# Nanobody substitutions against a RelE/ParE family toxin

A phenylalanine on a helix, with aliphatic neighbours and a second phenylalanine on a nearby strand, marks this binding site. The target is a RelE/ParE family toxin from a type II toxin-antitoxin system of Legionellales. All structures and binding effects here come from computation, not experiment.

Target sequence: MKIIKTKHFDKWAIKNRVSDESLNIAAKEIAIEIYEANYGGGVIKKRVANKGRGKSGSTRSIVAFKKGKHCFFVFGFEKNAKSDISSNEEKAFKIVAKSLLAYSDVEIDKLIEEGALVGVENE

Starting nanobody sequence: EVQLVESGGGLVQPGRSLTLSCAASGSIASLDNAGWYRQAPGKQRELVAAIILGELHYADSVKGRFTISRDNAKNSIYLQMNSLRPEDTALYYCARILEGSDEDIYWGQGTQVTVSS

The predicted pose of the binder on its target:
């Protein structure tokens, strides 16, 4: 299972001090069905910790995931700025998830090489 | 108050092209996260194409034929529709996707696209 950021999420994660280590932990938890919400269509809400911040720095990520596929981080928000996604946002994220989860491994590797997707480093 | 205005629809023959436009009027609202939907008679409204967080997304039925784009200076989005088919006949709407309150979706009146020989 590869752990991947969209280009938009990568910029948000850098700005909000969300590390690749935190994303790796979150993805492993998602794979064993530990998450805050499952909207269907592979769309999951997952809490992800910010580095060097207390409880007020907690974030939520929208993730595209299905068992036997890869894990894609798509959208991030802080809980105090946004309580949840709307039903219209949920529908939109399902479209995004369908597109991302349909990529083959070869397509994903090419998109990462081109910088259109950003791989999360594993240690 | 924000209103969305669609334009560019019409009657065209199969295989031809149309470009739809959507602009926000009144109080300016961002179209950074927005899309095109369509509704054919007797069917449910479906998402056709969207720009979501800088990513482009298309329904399978329009991939390779339709292109969504955005002009930030005009606060507008466009749908270029090539190789039109009769099954593309529908009322086309634009909408904001990731902005506003959960229940504040601003739909325009729609613009009719009819593809018939």
């Amino acid at each position: 299972m590869k752990i991947i950021k969209t280009k938009h999420f990568d910029k948000w994660a850098i700005k909000n001090r969300v590390s690749d280590e935190s994303l790796n932990i979150a993805a492993k938890e998602i794979a064993i069905e530990i998450y805050e919400a499952n909207y269907g269509g592979g769309v999951i809400k997952k809490r992800v910790a910010n580095k060097g911040r207390g409880k007020s720095g907690s974030t939520r990520s929208i993730v595209a995931f299905k068992k036997g596929k890869h894990c894609f981080f798509v959208f991030g928000f802080e809980k105090n700025a946004k309580s949840d996604i709307s039903s219209n946002e949920e529908k939109a994220f399902k479209i995004v998830a369908k597109s991302l989860l349909a990529y083959s491994d070869v397509e994903i590797d090419k998109l990462i090489e081109e910088g259109a997707l950003v791989g999360v480093e594993n240690e | 108050e924000v209103q969305l205005v669609e334009s560019g629809g019409g009657l065209v023959q199969p295989g031809r092209s149309l470009t739809l436009s959507c602009a926000a009027s009144g109080s300016i609202a961002s179209l950074d996260n927005a899309g095109w939907y369509r509704q054919a008679p007797g069917k449910q409204r479906e998402l056709v194409a969207a720009i979501i967080l800088g990513e482009l997304h298309y329904a399978d039925s329009v991939k390779g034929r339709f292109t969504i784009s955005r002009d930030n200076a005009k606060n507008s989005i466009y749908l270029q529709m090539n190789s039109l088919r009769p099954e593309d006949t529908a009322l086309y709407y634009c909408a904001r996707i990731l902005e506003g309150s959960d229940e504040d979706i601003y739909w325009g009146q729609g613009t009719q696209v009819t593809v018939s020989s």

Numbering is sequential along each chain. Each round alters the running best, initially the starting nanobody, in binding loops CDR2 (here positions 52–57) or CDR3 (here 97–104), and is compared with it.

## Round 1: histidine 57 to phenylalanine

Binder His57 touches target Ile95 and hydrogen-bonds to target Ser99. Phenylalanine is predicted to impair binding. It cannot make that bond, but without a reliable pose the cause remains open.

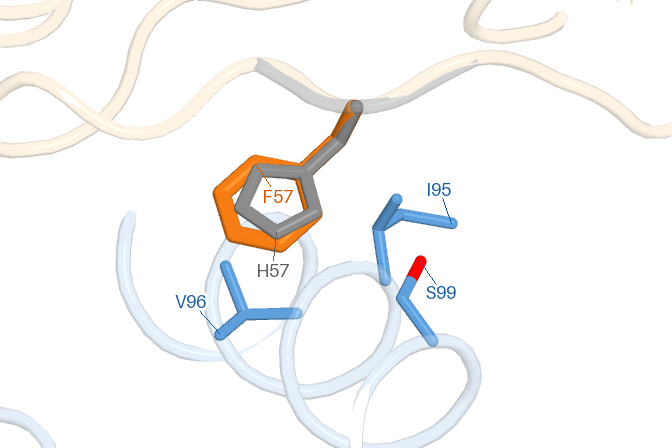
Histidine 57 (gray) to phenylalanine (orange), overlaid on the earlier pose beside target Ile95, Val96 and Ser99 (blue). Each close-up shows one of several predicted models, with close polar atoms joined by dashes; the text goes by what most predictions agree on, which may be fewer bonds.

## Round 2: isoleucine 52 to valine, isoleucine 97 to leucine

Binder Ile52 rests on target Ala92 and Val96, while Ile97 grazes that alanine. The pair is predicted to be strongly damaging. No dependable pose emerges to explain why such conservative substitutions cost so much.

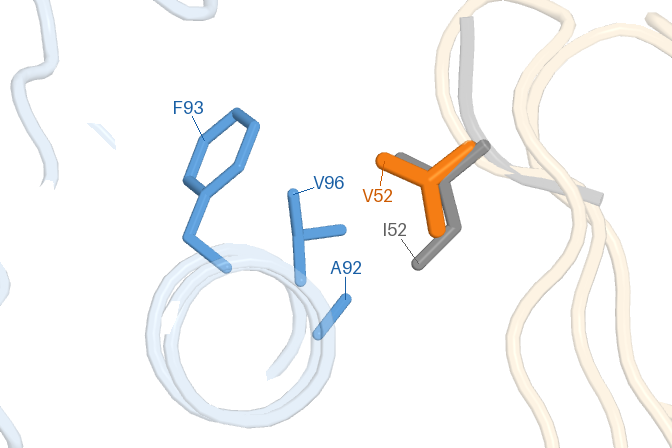
Isoleucine 52 to valine, overlaid on the earlier pose beside target Ala92 and Val96.

## Round 3: isoleucine 52 to glutamate, leucine 98 to glycine

Binder Ile52 covers target Ala92 and Val96, and Leu98 meets target Glu89 and Phe93. Replacing both is expected to reduce affinity sharply. The pose is uncertain, though burying glutamate's charge against nonpolar side chains is a plausible cost.

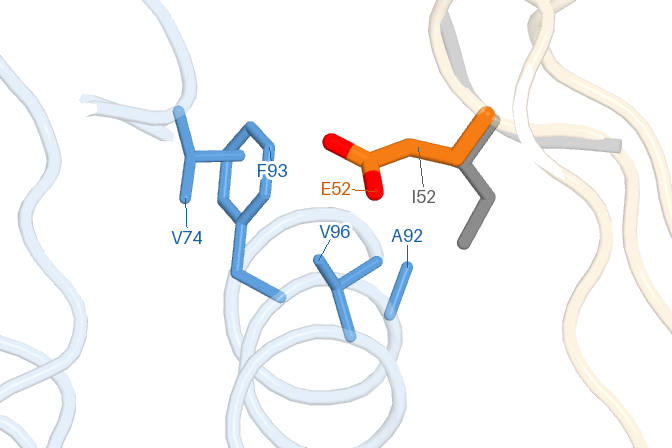
Isoleucine 52 to glutamate, overlaid on the earlier pose beside target Ala92 and Val96.

## Round 4: leucine 53 to histidine, histidine 57 to isoleucine

Binder Leu53 sits against target His8, Phe75 and Phe93; His57 contacts target Ile95 and Ser99. The combination is predicted to impair binding severely. Histidine may be too polar for the aromatic cluster, but no trustworthy pose supports this inference.

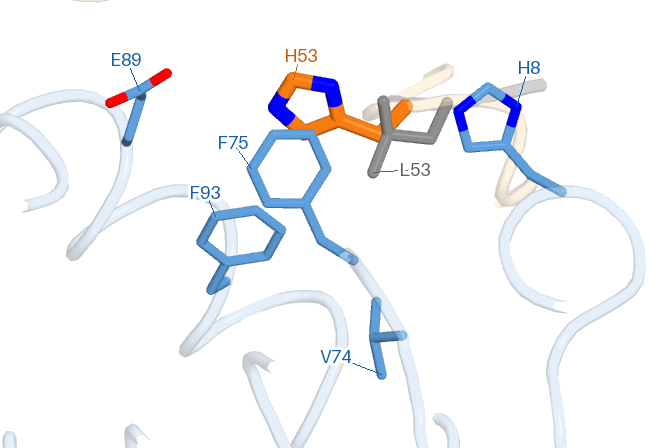
Leucine 53 to histidine, with target His8, Phe75 and Phe93.

## Round 5: glutamate 55 to isoleucine, histidine 57 to isoleucine

Binder Glu55 only brushes target Thr6, while His57 engages target Ile95 and Ser99. These substitutions are expected to enhance affinity greatly, and both enter the running best. Ile55 nestles against target Thr6, Val96 and Leu100, and Ile57 against target Ile95 and Val96. Broader hydrophobic burial probably outweighs the lost hydrogen bond.

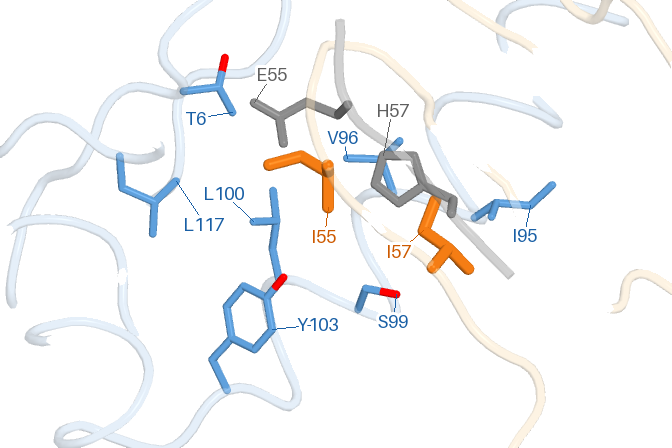
Glutamate 55 and histidine 57 to isoleucine, with target Thr6, Ile95, Val96 and Leu100.

## Round 6: leucine 56 to tryptophan, isoleucine 57 to tryptophan

Binder Leu56 skims target Tyr103, and Ile57 covers target Ile95 and Val96. Two tryptophans are predicted to be damaging. Trp56 scarcely reaches target Ser99, and Trp57 keeps only target Ile95. Binder Leu47 and Leu53 each lose a contact, suggesting that the bulky rings disturb neighbouring packing.

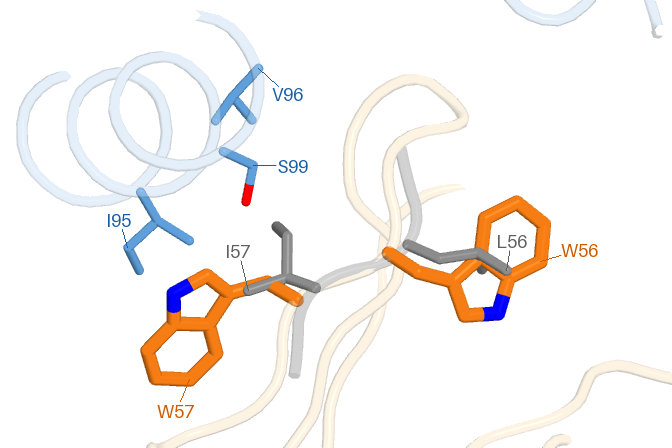
Leucine 56 and isoleucine 57 to tryptophan, with target Ile95, Val96 and Ser99.

## Round 7: isoleucine 55 to asparagine, leucine 98 to methionine

Binder Ile55 contacts target Thr6, Val96 and Leu100; Leu98 meets target Glu89 and Ala92. A large reduction in affinity is expected. The pose is unresolved, but polar asparagine would plausibly suit this largely hydrophobic patch poorly.

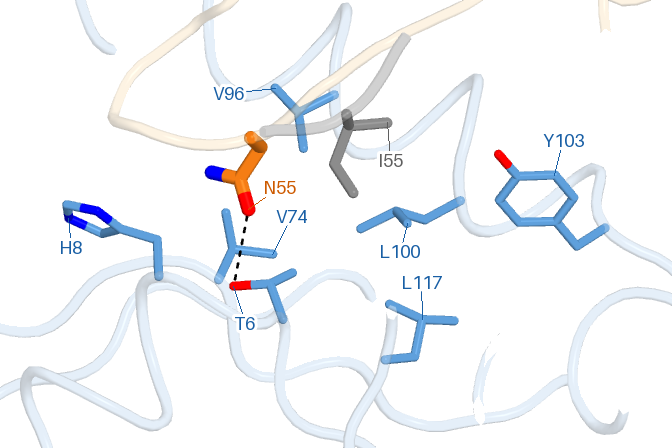
Isoleucine 55 to asparagine, with target Thr6, Val96 and Leu100.

## Round 8: isoleucine 57 to histidine, glutamate 103 to proline

Binder Ile57 lies on target Ile95 and Val96, while Glu103 touches target Ser86 and makes a backbone hydrogen bond with target Asn88. The pair is predicted to impair binding. His57 regains target Ser99 but misses Val96, and Pro103, lacking an amide hydrogen, loses the backbone bond. Either loss could contribute.

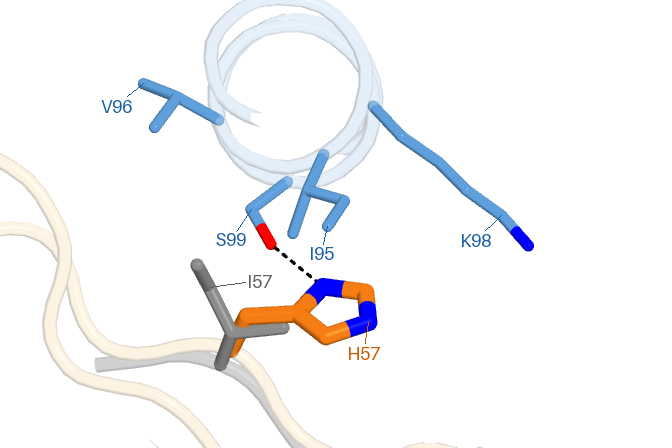
Isoleucine 57 to histidine, with target Ile95, Val96 and Ser99.

## Round 9: isoleucine 52 to arginine, aspartate 104 to isoleucine

Binder Ile52 now spans target Ala92, Ile95 and Val96; Asp104 grazes target Asn88. Severe damage to binding is predicted. The pose shifts, Arg52 hardly reaches the helix, and Ile104 finds no lasting partner. A long, charged side chain probably cannot settle on this nonpolar surface.

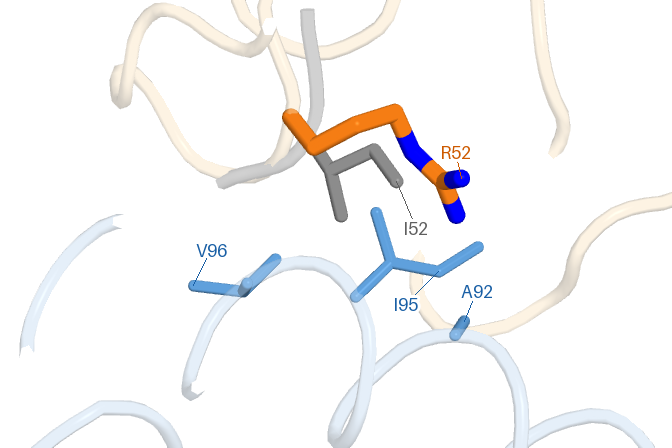
Isoleucine 52 to arginine, with target Ala92, Ile95 and Val96.

## Round 10: isoleucine 57 to tyrosine, glutamate 99 to isoleucine

Binder Ile57 touches target Ile95 and Val96, whereas Glu99 has no stable target contact. The substitutions are predicted to be advantageous, and both carry forward. Tyr57 retains target Ile95, and Ile99 reaches target Phe75, Glu89 and Phe93 as binder Leu98 loses its packing. Binder Leu56, Gly100 and Asp104 gain hydrogen bonds to target Ser99, Glu89 and Asn88, respectively. Covering the phenylalanines may help, although neither substitution is tested alone.

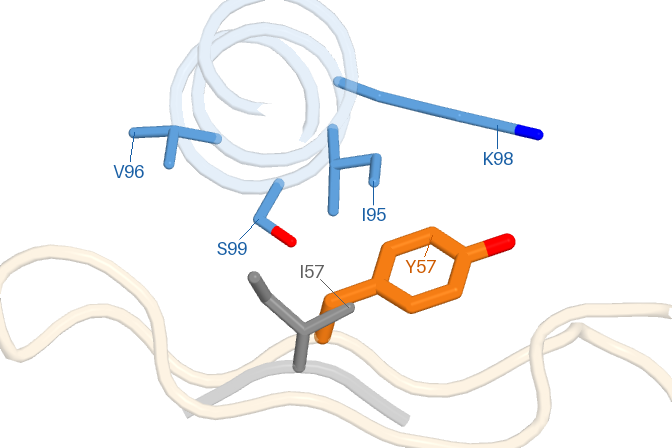
Isoleucine 57 to tyrosine, with target Ile95, Val96, Lys98 and Ser99.

## Round 11: isoleucine 52 to tryptophan, aspartate 104 to serine

Binder Ile52 rests on target Ala92, Ile95 and Val96, and Asp104 hydrogen-bonds to target Asn88. This pair is expected to reduce affinity greatly. Trp52 keeps all three partners, but Ser104 loses the bond and binder Ile99 leaves target Glu89. Crowding by tryptophan may add to those losses.

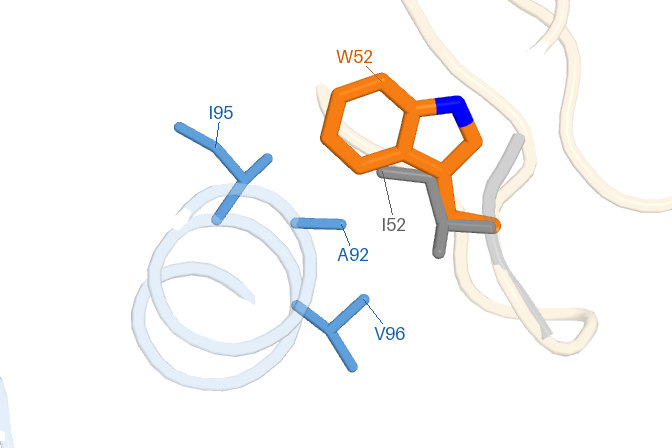
Isoleucine 52 to tryptophan, with target Ala92, Ile95 and Val96.

## Round 12: leucine 53 to threonine, glutamate 103 to histidine

Binder Leu53 contacts target His8, Phe75 and Phe93, while Glu103 now only skims target Asn88. Binding is predicted to be heavily impaired. Thr53 keeps just target His8, and His103 remains marginal, so uncovering the phenylalanines is the likelier cause.

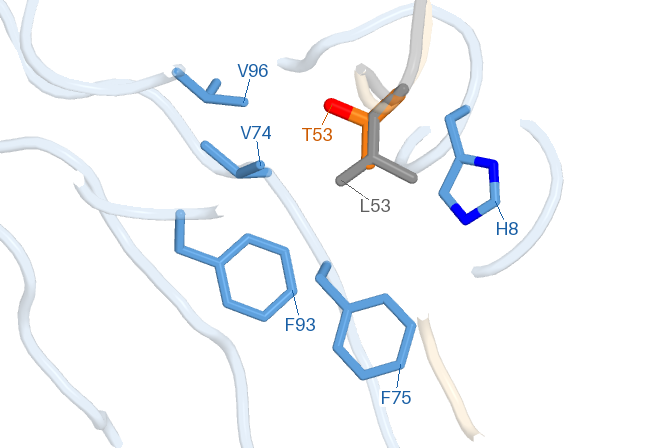
Leucine 53 to threonine, with target His8, Phe75 and Phe93.

## Round 13: glycine 100 to leucine, serine 101 to glutamate

Both binder residues make backbone hydrogen bonds with target Glu89. Their replacement is predicted to be damaging. Binder Leu100 keeps its bond and adds target Phe75 and Lys82, but binder Glu101 and Asp104 lose their hydrogen bonds. Loop strain or repulsion between the glutamates may outweigh the added packing.

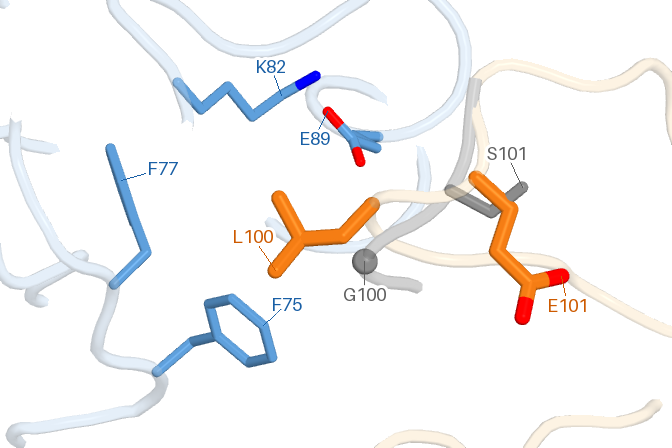
Glycine 100 to leucine and serine 101 to glutamate, with target Phe75, Lys82 and Glu89.

## Round 14: isoleucine 99 to methionine, aspartate 102 to tyrosine

Binder Ile99 meets target Phe75, Glu89 and Phe93; Asp102 brushes target Lys82 and Ser86. The substitutions are expected to reduce affinity steeply. Met99 misses target Phe75, Tyr102 makes no persistent contact, and binder Asp104 loses its bond. Flexible methionine may fill the site less well than branched isoleucine.

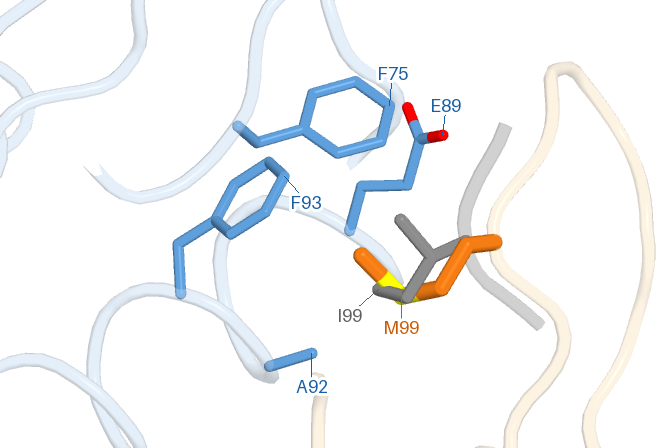
Isoleucine 99 to methionine, with target Phe75, Glu89 and Phe93.

## Round 15: isoleucine 55 to leucine, tyrosine 57 to leucine

Binder Ile55 covers target Thr6, Val96 and Leu100, and Tyr57 leans on target Ile95. Two leucines are predicted to be highly damaging. Leu55 holds only target Leu100, Leu57 switches to target Val96, and binder Leu56 loses its backbone bond. Shape appears to matter alongside hydrophobicity.

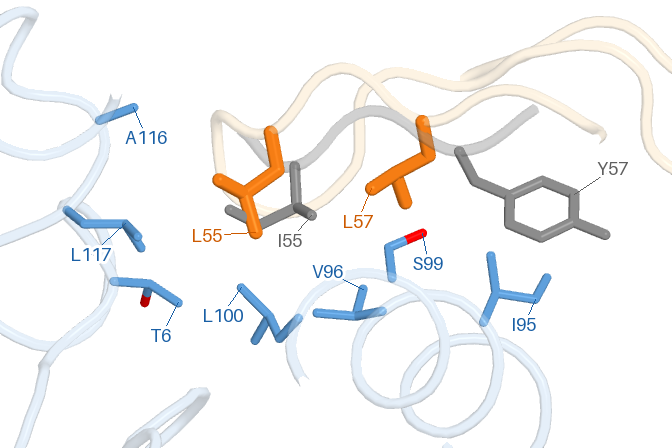
Isoleucine 55 and tyrosine 57 to leucine, with target Thr6, Ile95, Val96 and Leu100.

## Round 16: isoleucine 52 to valine, serine 101 to aspartate

Binder Ile52 touches target Ala92, Ile95 and Val96; Ser101 has a backbone bond with target Glu89. The pair is predicted to be tolerated, leaving the running best unchanged. Val52 gives up target Ile95 and Asp101 disengages, but new packing by binder Tyr57, Ile97 and Leu98 may compensate. Round 2's result may therefore reflect Leu97 or the different background.

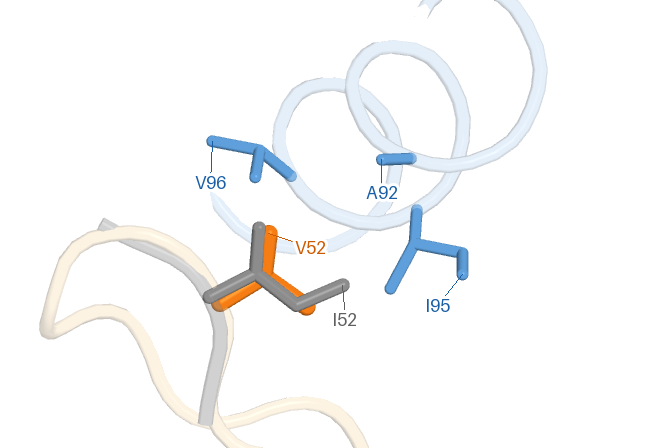
Isoleucine 52 to valine, with target Ala92, Ile95 and Val96.

## Round 17: leucine 98 to glycine

Binder Leu98 now makes only glancing contact with target Glu89. Removing its side chain is predicted to improve binding, and Gly98 joins the running best. Glycine itself stays marginal, but binder Glu103 gains a salt bridge to target Lys82 and contact with Ser86. Binder Ile99 trades target Glu89 for Ala92, while binder Asp104 loses its bond. Glycine probably lets CDR3 resettle, which also points to Glu52 as the liability in round 3.

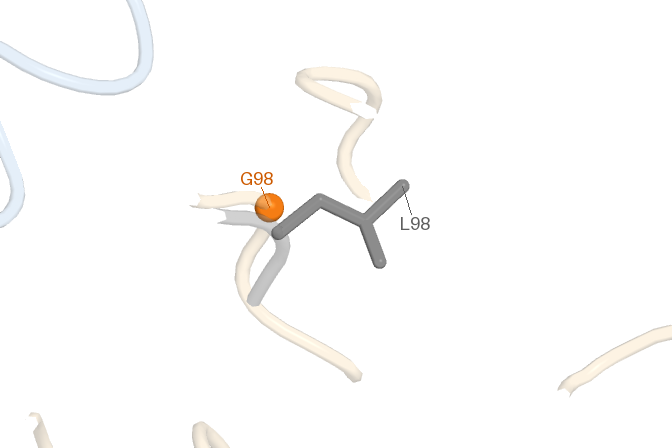
Leucine 98 to glycine, with no target residue close enough to draw.

## Round 18: glutamate 103 to glutamine, aspartate 104 to lysine

Binder Glu103 pairs with target Lys82 but also lies against like-charged target Glu89; Asp104 grazes target Asn88. Affinity is expected to stay about level, and neither substitution is kept. Gln103 hydrogen-bonds to target Ser86 and retains the backbone bond with Asn88, while binder Lys104 stays peripheral. The new bond and relieved repulsion may offset the lost salt bridge.

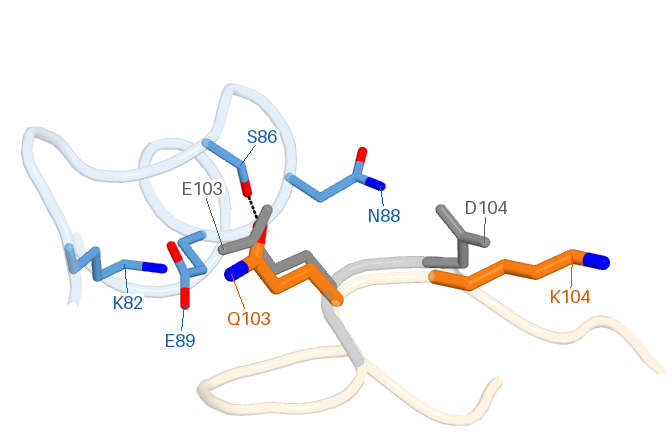
Glutamate 103 to glutamine and aspartate 104 to lysine, with target Lys82, Ser86, Asn88 and Glu89.

## Round 19: leucine 56 to aspartate, isoleucine 99 to valine

Binder Leu56 makes a backbone bond with target Ser99, and binder Ile99 covers target Phe75, Ala92 and Phe93. The combination is predicted to be tolerated but is not retained. Asp56 preserves the bond and Val99 still reaches both phenylalanines, which probably suffices.

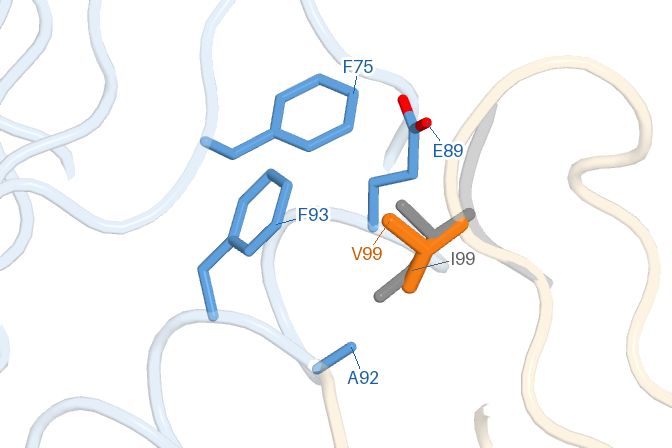
Isoleucine 99 to valine, with target Phe75, Ala92 and Phe93.

## The combined substitutions

The overall best design comes from round 17 and is predicted to bind far better than the start. It combines glutamate 55 to isoleucine, histidine 57 to tyrosine, leucine 98 to glycine and glutamate 99 to isoleucine.

Final sequence: EVQLVESGGGLVQPGRSLTLSCAASGSIASLDNAGWYRQAPGKQRELVAAIILGILYYADSVKGRFTISRDNAKNSIYLQMNSLRPEDTALYYCARIGIGSDEDIYWGQGTQVTVSS

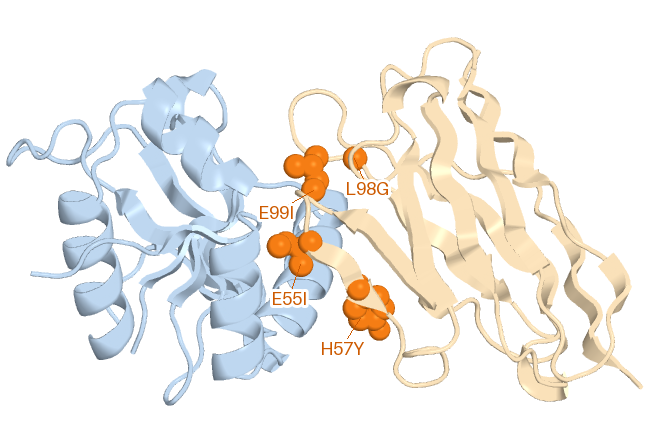
The final complex, with the target pale blue, the binder pale orange and side chains differing from the start as orange spheres.

The predictions favor closely fitted aliphatic side chains at the core: binder Ile52 on target Ala92, Ile95 and Val96; binder Ile55 on target Thr6, Val96 and Leu100; and binder Leu53 and Ile99 on target Phe75 and Phe93. Valine can serve at binder position 99 and, in some settings, at 52. Binder Tyr57 and framework Leu47 add cover for target Ile95.

At the polar edge, they favor glycines at binder positions 98 and 100, glutamate or glutamine at 103, and preserved backbone hydrogen bonds with target Asn88, Glu89 and Ser99. Although most evidence comes from paired substitutions, the predictions argue against charge or great bulk at binder position 52, polar residues at 53 or 55, tryptophans at 56 and 57, leucines at 55 and 57, methionine at 99 and proline at 103.